# Fitting a nanobody to a helical surface of mixed polarity

A helical surface that mixes leucines and isoleucines with charged and polar residues poses a double problem. A binder must shield the hydrocarbon from water while giving partners to any polar groups it covers. Here the surface belongs to a DNA-directed RNA polymerase M/15kDa subunit domain-containing protein from Candidatus Bathyarchaeota archaeon, and the binder is a 112-residue nanobody. All structures and outcomes are computed predictions, untested by experiment.

Target sequence, possibly one domain of the protein: MAELLKEGATMLSYICPECKVPLFKLKNGTIICPSCKRRVLLQNETDIKIESAKKNIENKFEAKTFIENIKGKIYNKINMILEEIDNTTDPDKIDSLLSMIERLIHILKELQ

Starting nanobody: EVQLVESGGGLVQAGGSLRLSCVASGITELSDIMAWYRQPPGNERDWVATIVFDVTKYADSVKGRFTVSRDNAKNTLYLQMNSLEPEDTATYYCWDHGRRIWGQGTLVTVSS

A model of the two together, with the target as the first chain:
Amino acid sequence: MAELLKEGATMLSYICPECKVPLFKLKNGTIICPSCKRRVLLQNETDIKIESAKKNIENKFEAKTFIENIKGKIYNKINMILEEIDNTTDPDKIDSLLSMIERLIHILKELQ
Amino acid sequence: EVQLVESGGGLVQAGGSLRLSCVASGITELSDIMAWYRQPPGNERDWVATIVFDVTKYADSVKGRFTVSRDNAKNTLYLQMNSLEPEDTATYYCWDHGRRIWGQGTLVTVSS
């Protein structure tokens, strides 16, 4: 809040509907909530819409897609290690490869 | 206390078959990675087979003759051994990779 005032932002009489704090208007005309950092759009004197609610939904979707991509890479790595087991007769190497698979399985379970 | 108990070993003629069982107690389910090892008399312990979920891998010396499987409802790991050869004579051990515990072993003797 104090940082926005130092940068020349103006405190408005409008309140963020979610955080219940005053909104600030930046020098470029953008209106933000200093608590949630979301951009706010004023449609009229009584209607306030928070644009960053849509942005939060998009970020949530992007995070889910990122997790699914990581899962895919982990599955591929497990399959590569399983193929390497076919290429060795050394019991110590097999134990090491199985330990790598075990760690990757644990990561997959954490990602559910 | 978690324990693995192998059974099904014994004396068998070359060309015969045996089915080994490894029953786990003190747990509700087997680890995702389970394996069979064997120790021939006077030799070091050798890897025989591994099961990772439903994916199976075998040492070249047993491929096509041995089959590893599991029954999670019974907390039991199996090793079906067919076309047995005198070189298969060993103490067979169940290995729980996730818990890093060995069974006590079951002796298989294949006579010519």

Numbering runs sequentially along each chain, without an antibody scheme. Every substitution is made in the binder and judged against the baseline, the best design so far.

## Trial 1: p.Lys57Val

Lys57, in CDR2, lies against target Leu82, Ile85 and Asp86, forming a salt bridge with the last. The model says p.Lys57Val greatly weakens the interface. No reliable pose emerges. Valine is short and uncharged, so it probably replaces neither lysine's reach nor its ion pair.

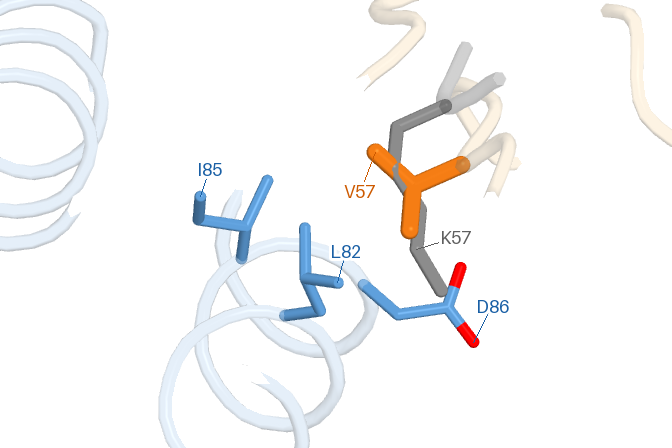
Substitution p.Lys57Val beside target Leu82, Ile85 and Asp86, with the old side chain gray, the new one orange and target residues blue. These views use one predicted model apiece and draw its polar contacts as dashes; the description keeps to bonds found in a majority of the models.

## Trial 2: p.Phe53Ser/p.His97Ser

Phe53, in CDR2, covers target Ile105. His97, in CDR3, contacts target Asp95, Leu98, Ser99 and Glu102, and hydrogen-bonds to Ser99, including its backbone. The predicted consequence of the pair is much weaker binding. The model cannot place the binder with confidence. Both serines remove contact surface, but their effects cannot be separated.

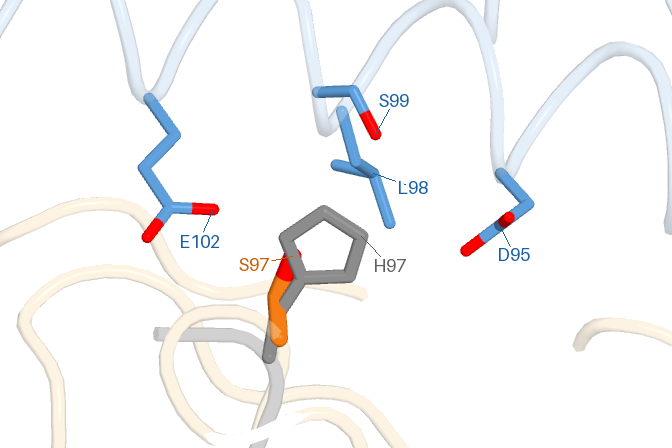
Substitution p.His97Ser near target Asp95, Leu98, Ser99 and Glu102.

## Trial 3: p.Asp32Gln

Asp32, in CDR1, touches target Ile105 and pairs with target Lys109. With p.Asp32Gln in place, the binder is predicted to fall far below the baseline. Its position on the target becomes uncertain. Glutamine is longer and neutral, which suggests that a short acid suits Lys109 better.

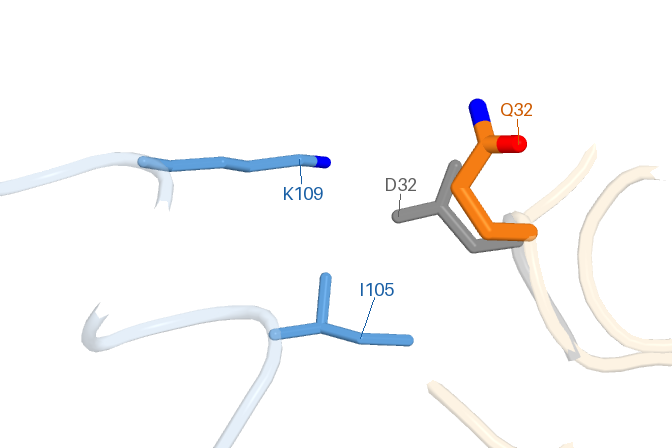
Substitution p.Asp32Gln, overlaid on the earlier pose, with target Ile105 and Lys109.

## Trial 4: p.Phe53Leu/p.Gly98His

Phe53 rests on target Ile105, while Gly98, in CDR3, only grazes target Glu102. The model says this pair strengthens the interface, and it becomes the baseline. Leu53 keeps the Ile105 contact. His98 lies against Glu102 and hydrogen-bonds to it, while His97 loses that contact. The added bond is a plausible cause, although either substitution may contribute.

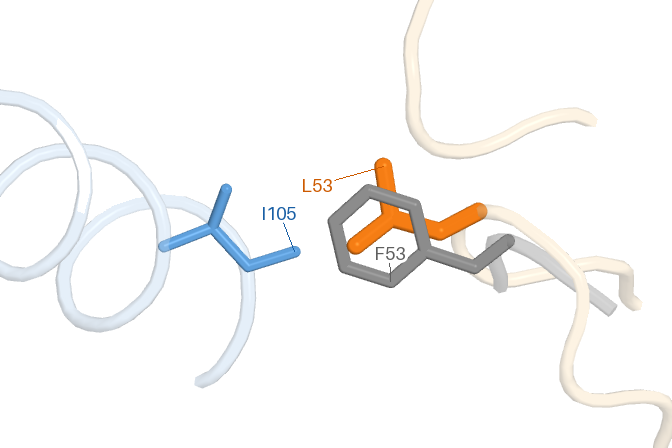
Substitution p.Phe53Leu beside target Ile105.

## Trial 5: p.His97Tyr

His97 now sits against target Asp95 and Leu98 and retains its bonds to Ser99. The computed consequence of p.His97Tyr is sharply weakened binding. No dependable arrangement is found. Tyrosine's hydroxyl lies farther out than histidine's ring nitrogens and probably cannot reproduce their bonds.

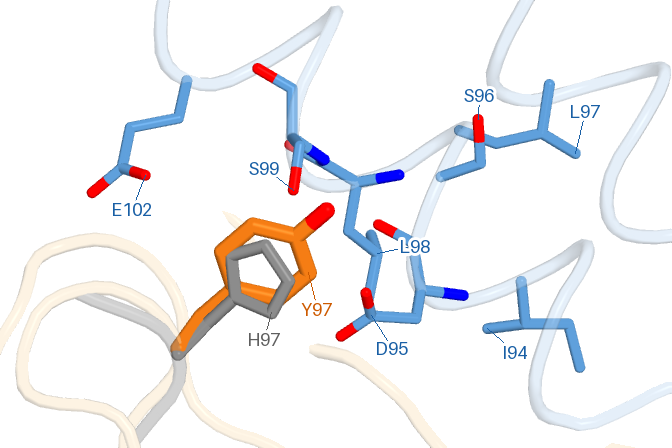
Substitution p.His97Tyr, overlaid on the earlier pose, with target Ile94 through Ser99 and Glu102.

## Trial 6: p.His98Gly/p.Arg100Lys

His98 bonds to target Glu102, and Arg100, also in CDR3, forms a salt bridge with target Asp95. With both substitutions in place, the modelled binder underperforms the baseline. Gly98 hardly reaches Glu102, and Lys100 only brushes target Asp95 and Ser99. His97 regains contact with Glu102, apparently too little to offset two lost polar links.

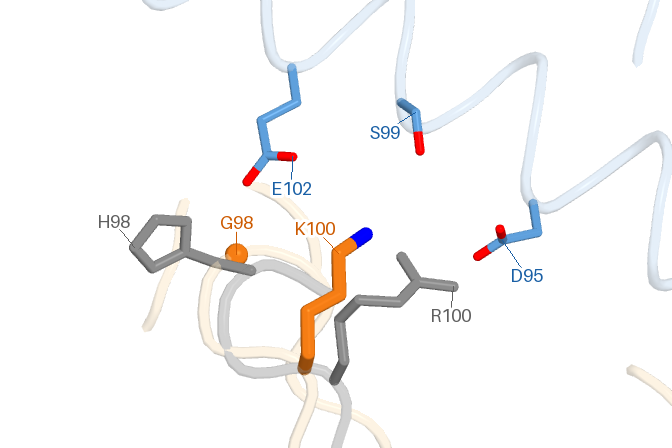
Substitutions p.His98Gly/p.Arg100Lys with target Asp95, Ser99 and Glu102.

## Trial 7: p.Arg100Pro

Arg100 supplies the positive partner for target Asp95. The model says p.Arg100Pro severely weakens the interface. Pro100 makes no lasting contact, although His97 gains a hydrogen bond to Asp95. Losing the salt bridge is a likely cause, and proline may also constrain the loop unfavorably.

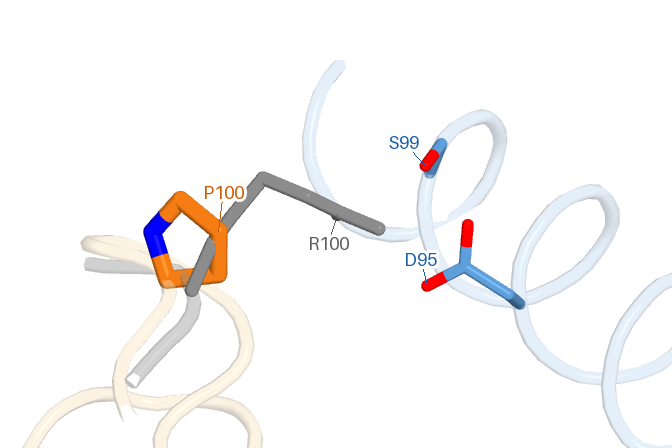
Substitution p.Arg100Pro near target Asp95 and Ser99.

## Trial 8: p.His97Ser

His97, which contacts target Asp95 and Leu98 and bonds to Ser99, now becomes serine without an accompanying substitution. The predicted consequence is a large loss of binding. Ser97 merely skims target Leu98 and Glu102. A hydroxyl can form hydrogen bonds, but this one seems too close to its own backbone to reach Ser99.

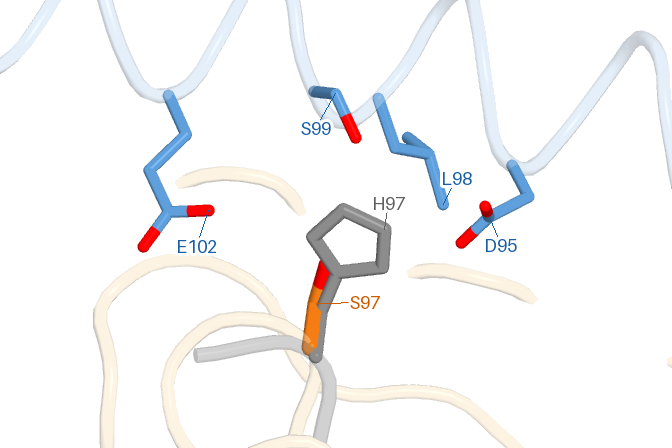
Substitution p.His97Ser with target Asp95, Leu98, Ser99 and Glu102.

## Trial 9: p.Asp32Ser/p.Thr50Asp

Asp32 pairs with target Lys109, and Thr50, in CDR2, meets target Leu98. With this pair in place, the binder is predicted to trail the baseline badly. The model settles on no trustworthy pose. Removing a salt bridge and setting a charge beside leucine could each be costly.

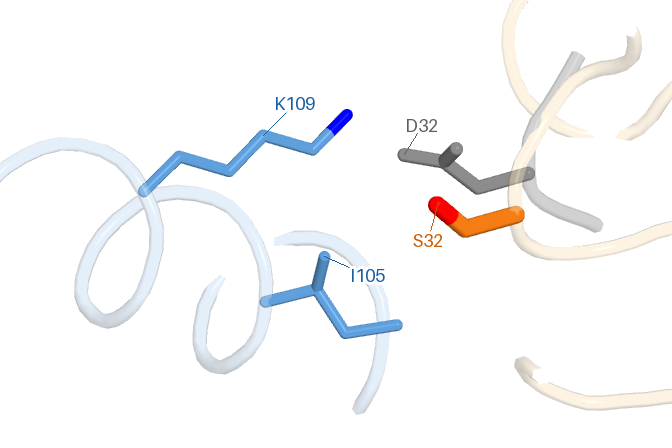
Substitution p.Asp32Ser near target Ile105 and Lys109.

## Trial 10: p.His97Tyr/p.Arg100His

His97 bonds to target Ser99, and both it and Arg100 engage target Asp95. The model says the two substitutions weaken the interface greatly. Placement is unreliable, as with Tyr97 alone, so little can be learned about His100.

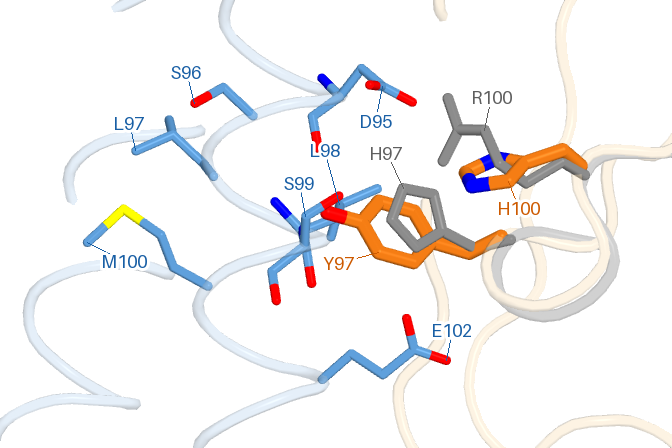
Substitutions p.His97Tyr/p.Arg100His, overlaid on the earlier pose, with target Asp95 through Met100 and Glu102.

## Trial 11: p.His98Phe

His98 both touches and hydrogen-bonds to target Glu102. The expected consequence of p.His98Phe is weakened binding. Phe98 preserves the contact but cannot donate the bond. This suggests that histidine's polar nitrogen contributes something beyond the bulk of a ring.

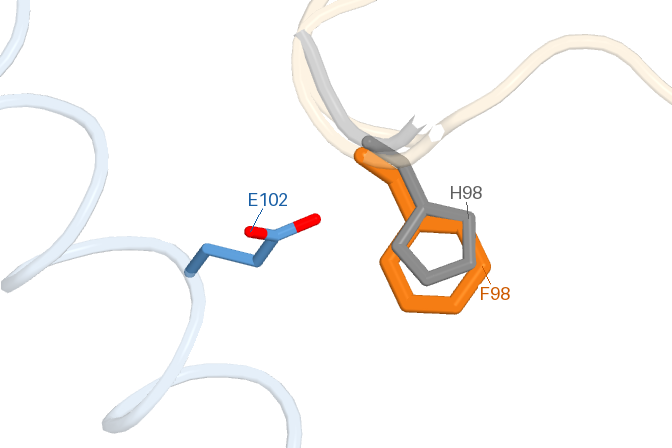
Substitution p.His98Phe beside target Glu102.

## Trial 12: p.His97Trp

His97 fits against target Asp95 and Leu98 while bonding to Ser99. With p.His97Trp in place, the modelled binder greatly underperforms the baseline. No credible pose results. Tryptophan keeps a ring NH, but its fused rings may be too large to position that donor usefully.

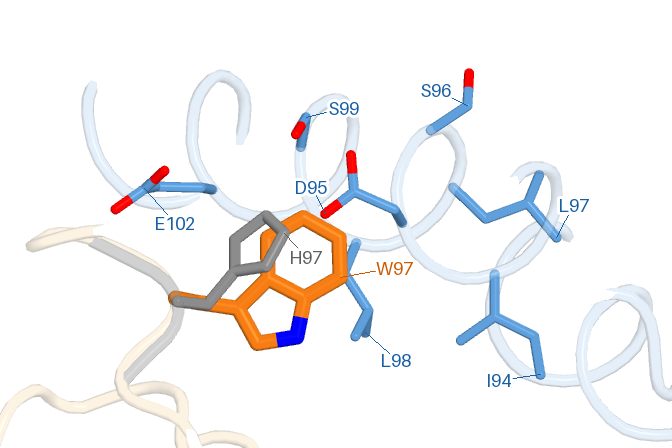
Substitution p.His97Trp, overlaid on the earlier pose, with target Ile94 through Ser99 and Glu102.

## Trial 13: p.Thr50Val

Thr50 lies against target Leu98. The model says p.Thr50Val strengthens the interface, and the variant becomes the baseline. Val50 touches the same residue, so the contacts alone do not explain the gain. Exchanging a hydroxyl for a methyl preserves shape and probably lowers the cost of excluding water beside leucine.

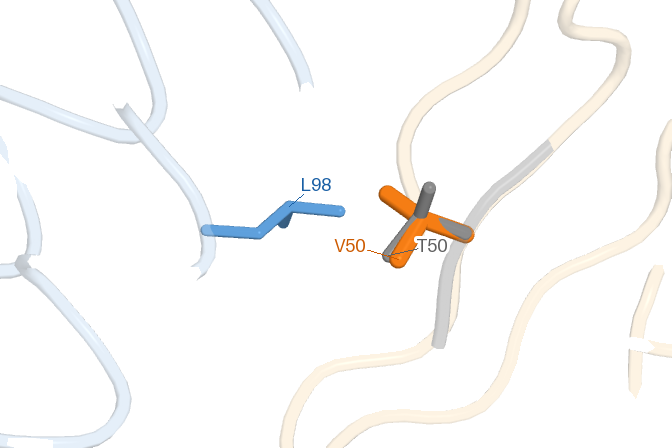
Substitution p.Thr50Val beside target Leu98.

## Trial 14: p.Asp32Tyr/p.His97Tyr

Asp32 meets target Ile105 and Lys109, while His97 contacts target Asp95, Leu98 and Ser99. The computed consequence of two tyrosines is far weaker binding. The complex has no well-defined arrangement. Given the earlier behavior of Tyr97, the effect of Tyr32 remains unresolved.

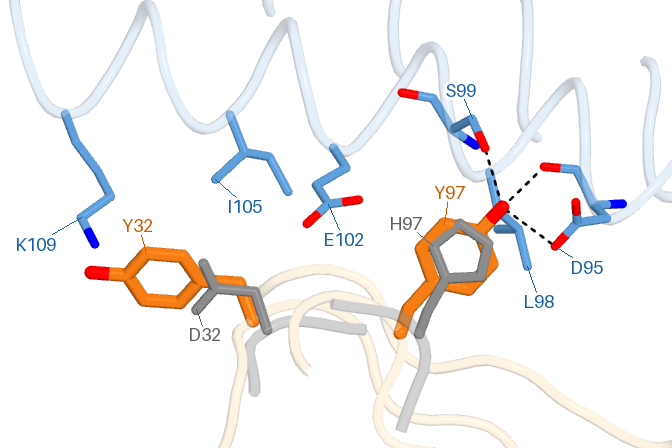
Substitutions p.Asp32Tyr/p.His97Tyr with target Asp95, Leu98, Ser99, Glu102, Ile105 and Lys109.

## Trial 15: p.His97Phe/p.His98Gly

His97 and His98 hydrogen-bond to target Ser99 and Glu102, respectively. With both replaced, the binder is predicted to lag far behind the baseline. Phe97 covers target Asp95, Leu98, Ser99 and Glu102 without hydrogen bonds, and Gly98 scarcely meets Glu102. Binder Ile33 also loses target Ile105, and the Arg100 salt bridge disappears. Broad contact apparently cannot make up for these losses.

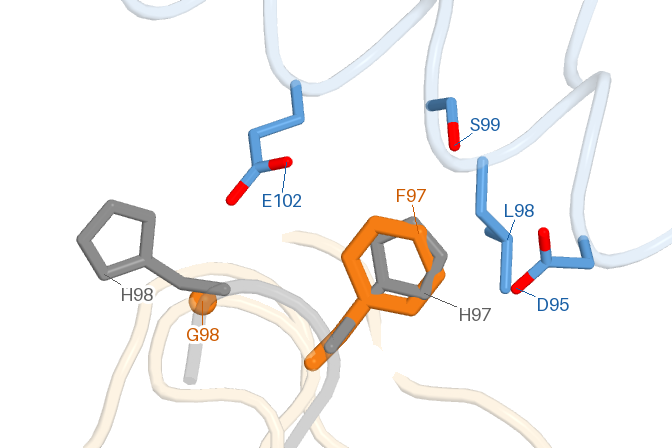
Substitutions p.His97Phe/p.His98Gly with target Asp95, Leu98, Ser99 and Glu102.

## Trial 16: p.Leu53Ile/p.His97Ala

Leu53 covers target Ile105, and His97 bonds to target Ser99. The model says this pair weakens the interface drastically. Ile53 retains its contact, but Ala97 only grazes target Glu102. Arg100 gains a bond to Ser99, while binder Lys63 loses a salt bridge to target Asp86. Removing the histidine is the likelier cause, though it is not isolated here.

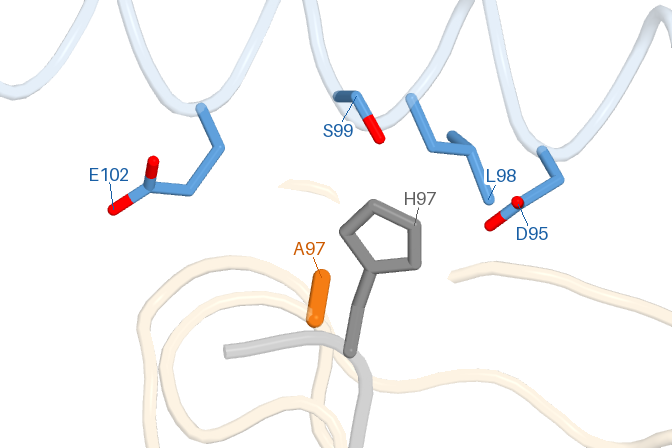
Substitution p.His97Ala with target Asp95, Leu98, Ser99 and Glu102.

## Trial 17: p.His97Tyr

His97, still contacting target Asp95, Leu98 and Ser99, becomes tyrosine in the baseline that carries Val50. The predicted consequence is greatly weakened binding. The pose is again uncertain, suggesting that Val50 cannot compensate for a poor fit at position 97.

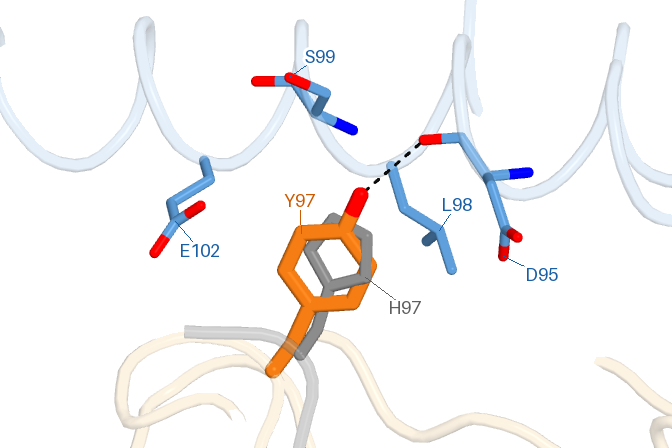
Substitution p.His97Tyr with target Asp95, Leu98, Ser99 and Glu102.

## Trial 18: p.Leu53Val/p.Arg100Asn

Leu53 rests on target Ile105, and Arg100 pairs with target Asp95. With both substitutions in place, the modelled binder falls well short of the baseline. Val53 hardly reaches Ile105, and Asn100 has no persistent partner. His97 shifts from Asp95 to bond with target Glu102, and Lys57 gains target Ile85, while Ile33 loses Ile105 and Lys63 loses its salt bridge. Shorter side chains and the missing charge may both contribute.

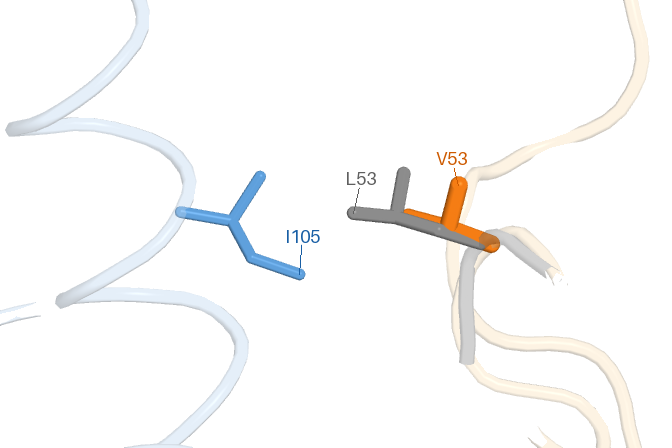
Substitution p.Leu53Val beside target Ile105.

## What the target asks of a binder

The best design is the baseline from trial 13, carrying p.Thr50Val/p.Phe53Leu/p.Gly98His. It is predicted to bind far better than the starting nanobody, although confidence in its interface is only moderate.

Final sequence: EVQLVESGGGLVQAGGSLRLSCVASGITELSDIMAWYRQPPGNERDWVAVIVLDVTKYADSVKGRFTVSRDNAKNTLYLQMNSLEPEDTATYYCWDHHRRIWGQGTLVTVSS

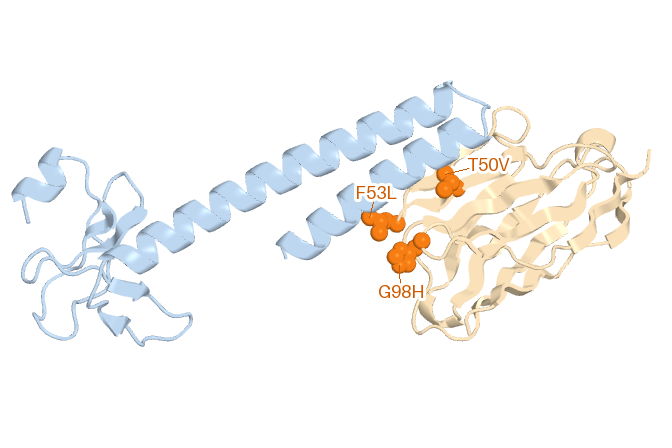
The final complex, with the target pale blue, the binder pale orange and side chains that differ from the start as orange spheres.

The predictions favor nonpolar side chains over the target's hydrophobic stripe: binder Val50 on Leu98, and a leucine-sized residue at 53 on Ile105, though position 53 is never varied alone. Binder Ile33 spans target Leu98 to Ile105, Trp47 covers Ile85 and Ile94, and Val52 and Val55 meet Leu82; these four remain untested.

Around that stripe, the predictions favor matched polar partners: binder Asp32 for target Lys109, Lys57 for Asp86 (joined by the untested Lys63), Arg100 for Asp95, and His98 as a donor to Glu102. His97 appears especially exacting, combining a compact ring with hydrogen bonds to Ser99, and every design that replaces it fares far worse. The changes to avoid, by these predictions, are neutralizing the salt bridges, removing the donor at 98, and putting either a small residue or a larger aromatic at 97.